A binder at this site must cover exposed aromatic and aliphatic side chains while accommodating the charges and backbone groups around them, all of which give up water when buried. The target was a bacterial protein of the nuclear transport factor 2 family, and the binder was a nanobody. Every structure and binding effect described here was computed, not measured.

Target sequence: MMQSNKEIAVSFLKDVSSGNVFEAYEKYASIEFKHHNLYYKGDLISLRNGMYESQQNFPHKILEVKQIIAEGDTVMTHSHVKLKQDDLGFILAHIFKIKDGKIIELWDFGQVIIENSPNENGPF

Starting nanobody: QVQLQESGGGLVQAGGSLRLSCAASERTSVNDFMGWFRQAPGREREFLAQISWDGTRIYYAESVKDRTTISRDNAKNTVYLEMNNLNADDTGIYFCAAADNPFALPRAAFHYWGQGTQVTVSS

A model of the two together, with the target as the first chain:
């Protein structure tokens, strides 16, 4: 039973945001995984440990994928992340390179959602 | 460079409360979030709470959320931490920290740190 690249990306994000961080990396990350989050060293273990720490601090995190596109081996997700239920939260984008059913490369970036934004269209 | 100065540490009886202050030397983009961490001897720094500059984003670590409050006074560029019902496990050095990152919740995202203030909880 083969998952699409979109399904792999969404399943990874769901698992890391719901407390299954080590399992998500075991299941979906290539041994050649690298990433571009500027707050961590670029290897798998460093980002995995950072995600695990966040989950320990915020075990009720909610991640909702708002948009997803894929072309070739690249998937991009556009998500709303809340660290708790009443949170305005953050806008996060992730870019995945996926080969042979495994994530080989990850980028992330985003914005804090502000309460009195001049933008009448909102974050989503 | 923003400079951070904690105050309010000291000896506290078990069951008591602490109230710490952190004065920031200036308001810049590098301190859009202010946070509190602590470190017990032989352990890594532990996230406690953070607050955005405008006060509308407040986050607490799950382990302390029921007894901890973070607040701010923008006129003084100061952030406060109040923690109630202290016990011996709350003993440690308490650090104020600052970050510009909108996702600045893990310790790695905080780039500016105060020198820390010791809090000791006696039985």
């Amino acid at each position: 039973m083969m998952q699409s690249n979109k399904e792999i990306a969404v399943s990874f994000l769901k698992d890391v945001s719901s407390g299954n961080v080590f399992e998500a990396y075991e299941k979906y990350a290539s041994i050649e995984f690298k990433h571009h989050n500027l707050y961590y060293k670029g290897d798998l273990i460093s980002l995995r440990n950072g995600m695990y720490e966040s989950q320990q601090n915020f075990p009720h995190k909610i991640l909702e994928v708002k948009q997803i596109i894929a072309e070739g081996d690249t998937v991009m997700t556009h998500s709303h992340v809340k660290l708790k239920q009443d949170d305005l939260g953050f806008i996060l984008a992730h870019i995945f390179k996926i080969k042979d059913g495994k994530i080989i490369e990850l980028w992330d970036f985003g914005q804090v959602i502000i309460e009195n934004s001049p933008n009448e269209n909102g974050p989503f | 460079q923003v400079q951070l100065q904690e105050s309010g540490g000291g000896l506290v009886q078990a069951g008591g409360s602490l109230r710490l202050s952190c004065a920031a030397s200036e308001r810049t983009s590098v301190n859009d979030f202010m946070g509190w961490f602590r470190q017990a001897p032989g352990r890594e720094r532990e996230f406690l709470a953070q607050i955005s500059w405008d006060g509308t984003r407040i986050y607490y670590a799950e382990s302390v959320k029921d007894r901890t409050t973070i607040s701010r006074d923008n006129a003084k560029n100061t952030v406060y931490l109040e923690m109630n019902n202290l016990n011996a496990d709350d003993t440690g050095i308490y650090f104020c920290a600052a970050a510009d990152n909108p996702f600045a919740l893990p310790r790695a995202a905080f780039h500016y740190w105060g020198q820390g203030t010791q809090v000791t909880v006696s039985s």

Numbering runs sequentially along each chain, not by an antibody scheme, and residues belong to the nanobody unless marked as the target's. Initially, CDR2 lay against target Leu83, Asp87 and Leu88, while CDR3 reached target Tyr39, Tyr40 and the strands bearing Phe90 and Gly110.

## Design 1

Arg57 to Asn, Asn101 to Gly and Pro102 to Ala left the predicted hold on the target far looser. Arg57 had hydrogen-bonded to the backbone of target Ile113, and Asn101 to target Tyr39, while Pro102 only grazed target Phe90. The shorter side chains may have lost both bonds, but no reliable pose emerged. The starting nanobody remained the working design.

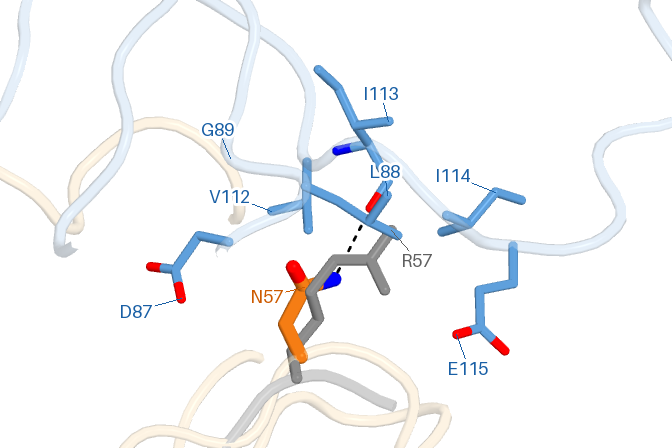
Arg57 to Asn near target Leu88 and Ile113, with the old side chain gray, the new one orange and target residues blue. Only one of the repeated predictions is pictured each time, with dashes for its possible hydrogen bonds; a bond that most other predictions lack is treated as absent in the text.

## Design 2

Ile58 to Met and Ala108 to Asn rendered the modelled binder much less sticky, and both were discarded. Ile58 had bonded to target Lys84 through its backbone, which methionine could also do. Ala108 had rested on target Tyr40, where a larger polar group may fit poorly, though the complex was too uncertain to tell.

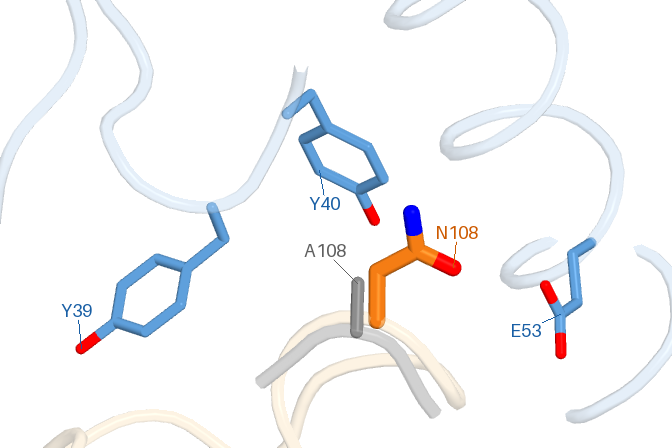
Ala108 to Asn beside target Tyr39, Tyr40 and Glu53.

## Design 3

With Asn101 to Gly and Ala109 to Glu, contact was expected to weaken sharply, and neither was kept. Both original residues had touched target Tyr39. No dependable pose resulted, but removing a hydrogen bond and placing a carboxylate against that ring could each be costly.

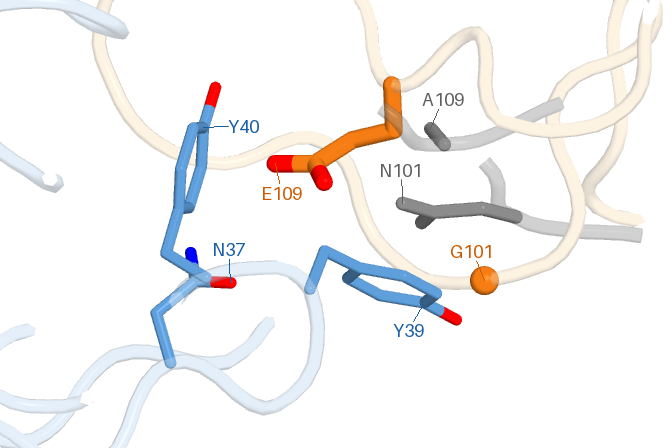
Asn101 to Gly and Ala109 to Glu around target Tyr39 and Tyr40.

## Design 4

Phe33 to Leu with Leu105 to Phe: predicted binding deteriorated badly, and the working design stood. Phe33 had leaned on target Val112, whereas Leu105 had no consistent partner. Without a credible new pose, the loss could not be assigned to either replacement.

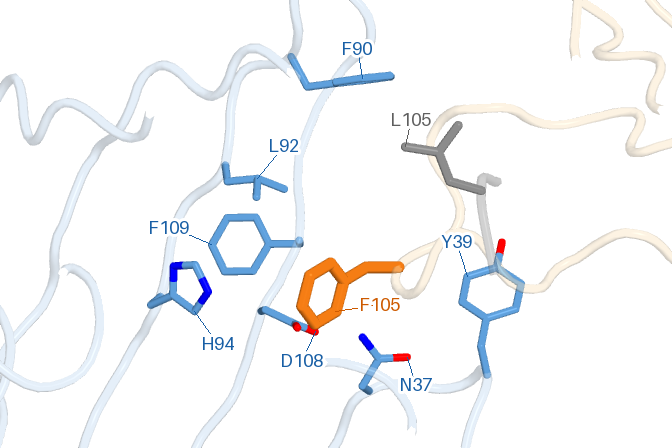
Leu105 to Phe, overlaid on the earlier pose, near target Tyr39, Phe90 and Leu92.

## Design 5

Arg57 to Thr and Tyr59 to Gln greatly reduced computed binding and were dropped. Tyr59 had covered target Phe58, Leu83 and Phe90 while hydrogen-bonding to target Asp87. The variant could not be placed reliably, but glutamine lacks that broad ring, and threonine was probably too short to reach target Ile113.

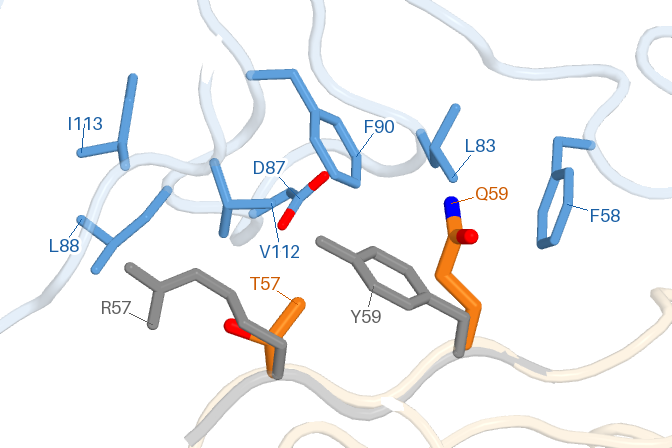
Tyr59 to Gln and Arg57 to Thr, overlaid on the earlier pose, near target Phe58, Asp87 and Ile113.

## Design 6

Arg57 to Lys and Leu105 to His left the predicted grip much looser, with no trustworthy pose, and were rejected. Lysine preserves charge but not the guanidinium geometry that may have suited the backbone of target Ile113. Histidine also added polarity where leucine had made no steady contact.

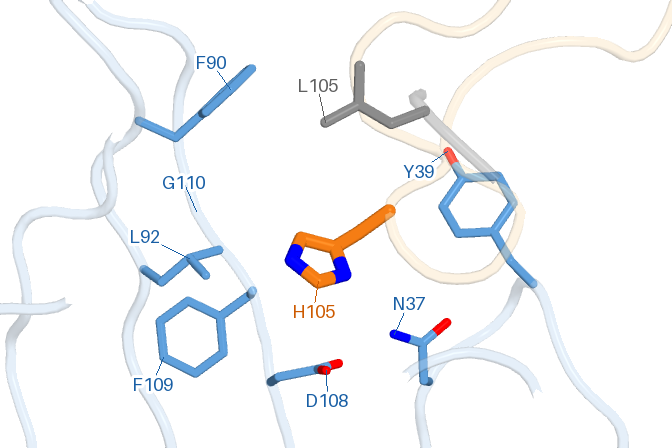
Leu105 to His, overlaid on the earlier pose, near target Tyr39, Phe90 and Leu92.

## Design 7

Thr56 to Arg and Arg107 to Lys made the modelled binder stickier. The old residues had merely brushed two glutamates. Now Arg56 formed a salt bridge with target Glu115, and Lys107 another with target Glu53. Position 107 was already positive, so its new bridge presumably reflected geometry. Both replacements entered the working design.

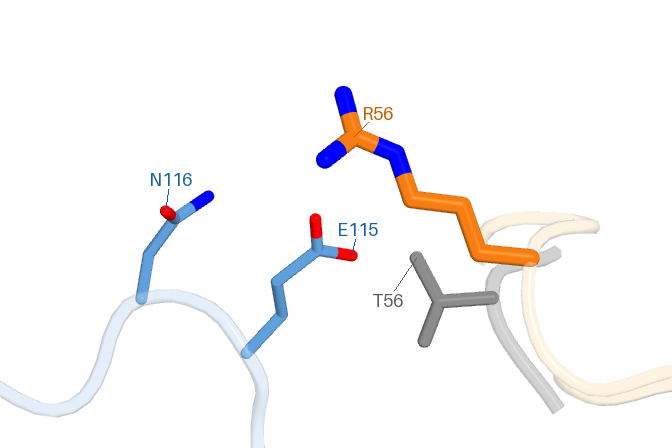
Thr56 to Arg beside target Glu115 and Asn116.

## Design 8

With Leu105 to Phe alone, contact was predicted to strengthen, and the replacement was kept. Leucine had only skimmed the target, whereas the larger ring settled against target Tyr40 and the helix bearing Gly50, Met51 and Ser54. Design 4's loss therefore probably depended on its accompanying replacement or its different background.

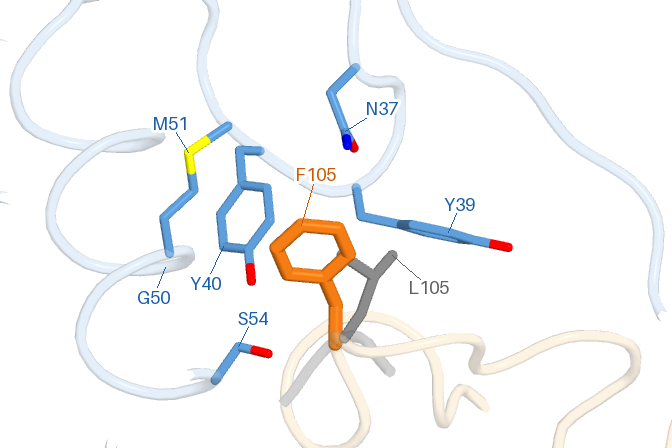
Leu105 to Phe among target Tyr40, Gly50, Met51 and Ser54.

## Design 9

Arg57 to Trp with Lys107 to Asn: computed binding fell far below the working design, which was retained. No convincing pose emerged. Neutral asparagine could not preserve the salt bridge to target Glu53, and a rigid indole may have missed arginine's bond to target Ile113.

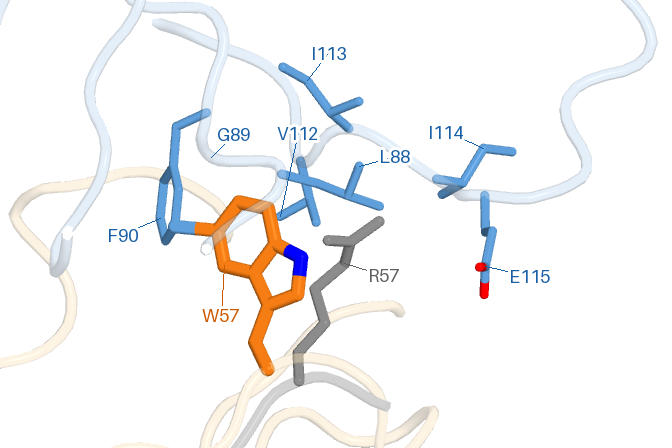
Arg57 to Trp near target Leu88, Val112 and Ile113.

## Design 10

Tyr59 to Arg and Phe103 to Leu sharply reduced predicted binding, and the pair was discarded. Two rings went at once, one from target Phe58 and Leu83, the other from target Phe90 and the Gly110 strand. Arginine may have suited tyrosine's largely nonpolar surroundings poorly, but the new arrangement was unresolved.

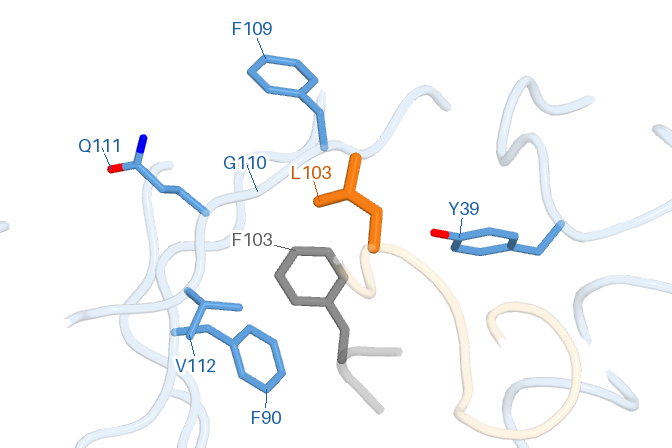
Phe103 to Leu, overlaid on the earlier pose, near target Phe90, Gly110 and Val112.

## Design 11

Arg57 to Ser and Ala108 to Glu left the modelled hold far looser, and neither was adopted. The pose was again uncertain. Serine probably fell short of target Val112 and Ile113, while glutamate put a charge where a methyl group had met target Tyr40.

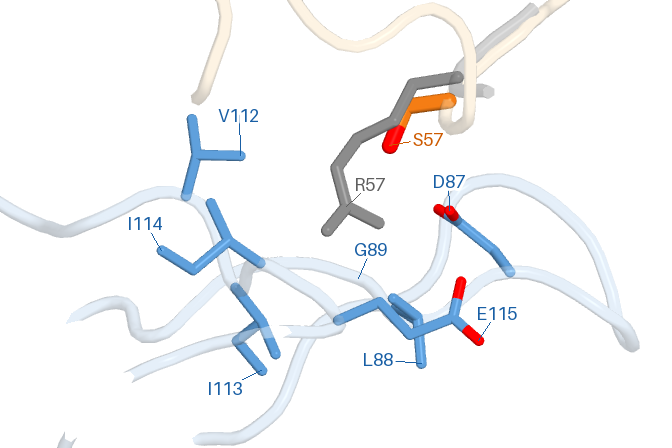
Arg57 to Ser near target Leu88, Val112 and Ile113.

## Design 12

Phe103 to Leu, Pro106 to Thr and Ala109 to Gln rendered the binder stickier in the prediction, and all three were carried forward. Leu103 still touched target Phe90 and Gly110, and Gln109 stayed on target Tyr39. Where proline had lain against target Phe58, Thr106 met target Glu53 and Ser54 and hydrogen-bonded to target Tyr40.

The loop seemed to resettle. Asn101 regained its bond to target Tyr39 and Pro102 reached target Val112, while Ala104 lost a backbone bond to target Ser54 and Phe105 left target Tyr40 and Gly50. No single replacement could take the credit.

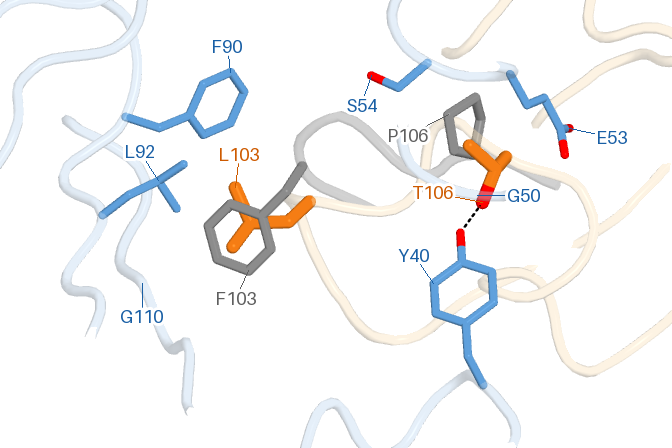
Phe103 to Leu and Pro106 to Thr with target Tyr40, Ser54, Phe90 and Gly110.

## Design 13

With Arg57 to Gln and Gln109 to Asp, binding was expected to persist about unchanged, and the working design stood. Gln57 lost arginine's salt bridge to target Asp87 but kept the backbone bond to target Ile113, suggesting that positive charge was dispensable here. Asp109 scarcely reached target Tyr39, and Asn101 lost its bond there. New contacts from Phe33 to target Phe90 and Val112 may have compensated.

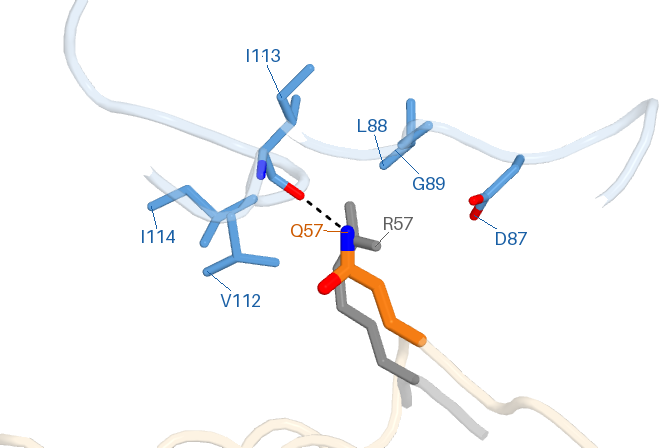
Arg57 to Gln near target Asp87, Val112 and Ile113.

## Design 14

Tyr59 to Gln with Leu103 to Ile: predicted binding deteriorated steeply, and both were dropped. Gln59 still touched target Phe58 and Leu83 but lost target Lys84, Phe90 and the Asp87 hydrogen bond. Neighbouring Ile58 also lost its backbone bond to target Lys84. Since Ile103 gained contacts, the missing tyrosine was the likelier cause.

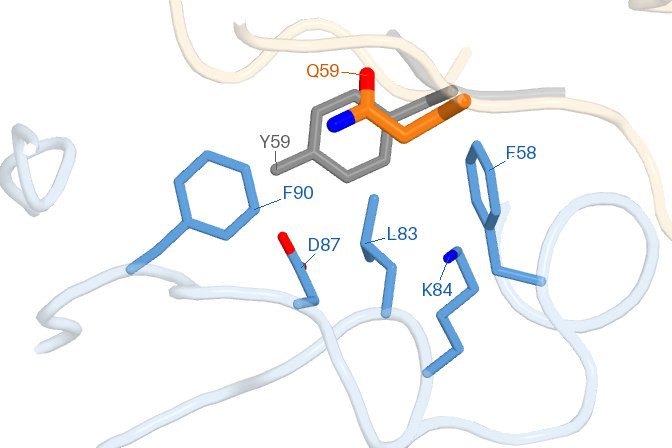
Tyr59 to Gln among target Phe58, Leu83, Lys84, Asp87 and Phe90.

## Design 15

Pro102 to Tyr and Phe105 to Tyr greatly reduced modelled binding and were rejected. The contacts explained little. Tyr102 added target Gln111, and Tyr105 kept phenylalanine's contacts with target Asn57, Phe58, Leu83 and Phe90, though Tyr59 slipped off target Lys84. Burying a hydroxyl among nonpolar groups was one possible cost.

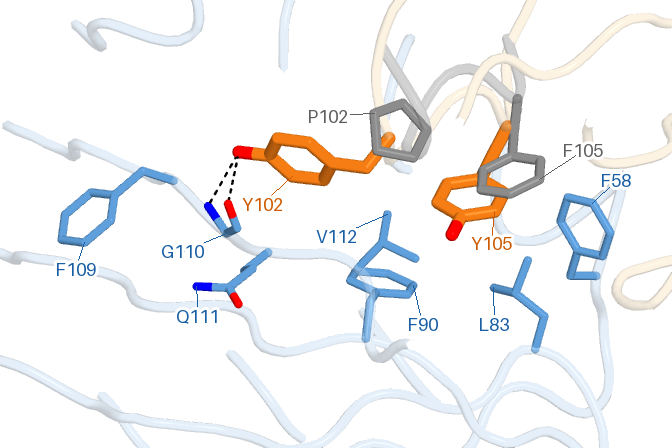
Phe105 to Tyr and Pro102 to Tyr near target Phe58, Phe90 and Val112.

## Design 16

Leu103 to Asp and Phe105 to Tyr left the computed hold much looser, and neither was kept. Asp103 abandoned target Phe90 and Gly110, plausibly because a carboxylate is expensive to dehydrate, and Tyr59 also lost target Phe90. Tyr105 again preserved the old contacts, leaving its share uncertain.

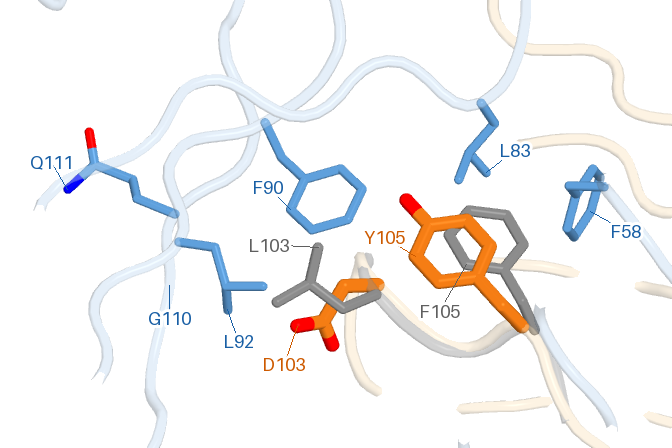
Phe105 to Tyr and Leu103 to Asp near target Leu83, Phe90 and Gly110.

## Design 17

Ser29 to Gly and Arg56 to Tyr made the modelled binder stickier, and both joined the working design. Position 29 made no steady contact before or after, and Tyr56 lay against target Glu115 in place of the salt bridge. Asn31 gained target Val112, Phe105 exchanged target Phe58 for Leu92, and Glu62 lost its backbone bond to target Asn57. Better packing may have outweighed the polar losses, but the contacts did not settle this.

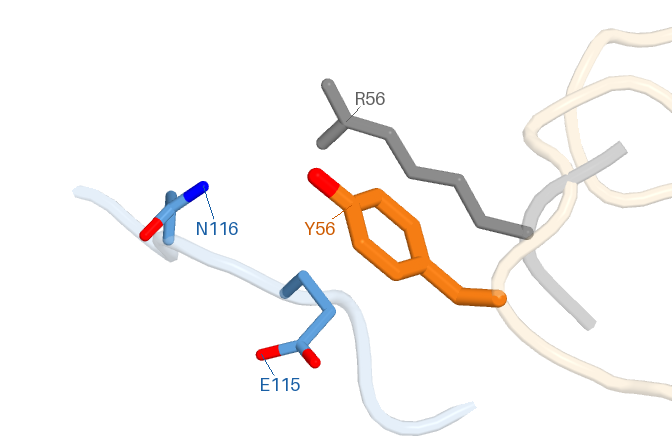
Arg56 to Tyr beside target Glu115 and Asn116.

## Design 18

With Phe33 to Lys and Phe105 to Leu, binding was predicted to stay about level, and the pair was not adopted. Lys33 let go of target Phe90. Leu105 kept target Leu83 and the backbone bond to target Asn57, trading target Phe90 and Leu92 for Phe58. Leu103 reaching target Val112 and His111 reaching target Tyr39 may have offset the lost rings.

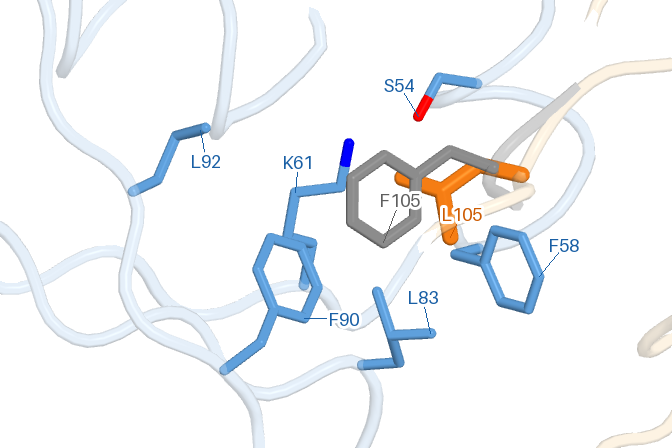
Phe105 to Leu among target Phe58, Leu83, Phe90 and Leu92.

## What the predictions favored

Design 17 was the best overall, with far stronger predicted binding than the start. It carried Gly29, Tyr56, Leu103, Phe105, Thr106, Lys107 and Gln109.

Final nanobody: QVQLQESGGGLVQAGGSLRLSCAASERTGVNDFMGWFRQAPGREREFLAQISWDGYRIYYAESVKDRTTISRDNAKNTVYLEMNNLNADDTGIYFCAAADNPLAFTKAQFHYWGQGTQVTVSS

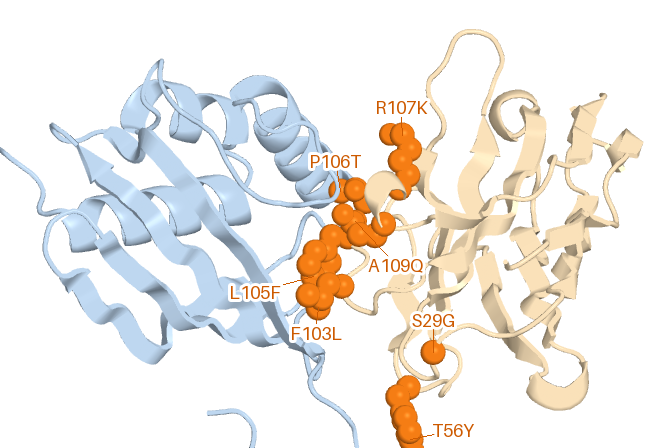
The final complex, with the target pale blue, the binder pale orange and side chains that differ from the start as orange spheres.

The predictions favored nonpolar cover for target Phe58, Leu83, Phe90 and Leu92, supplied by Tyr59, Leu103 and Phe105, with leucine also tolerated at 105 in one pairing. Around that patch they favored well-placed polar groups: Tyr59 bonding to target Asp87, arginine or glutamine at 57 reaching the backbone of target Ile113, Asn101 and Thr106 meeting target Tyr39 and Tyr40, and Lys107 pairing with target Glu53. Position 56 could engage target Glu115 with either a positive charge or a ring.

The warnings are less certain, because they all came from combined replacements. The predictions argued against removing Tyr59 or Asn101, and against short side chains, lysine or tryptophan at 57, larger polar groups at 108, aspartate at 103 and tyrosine at 105.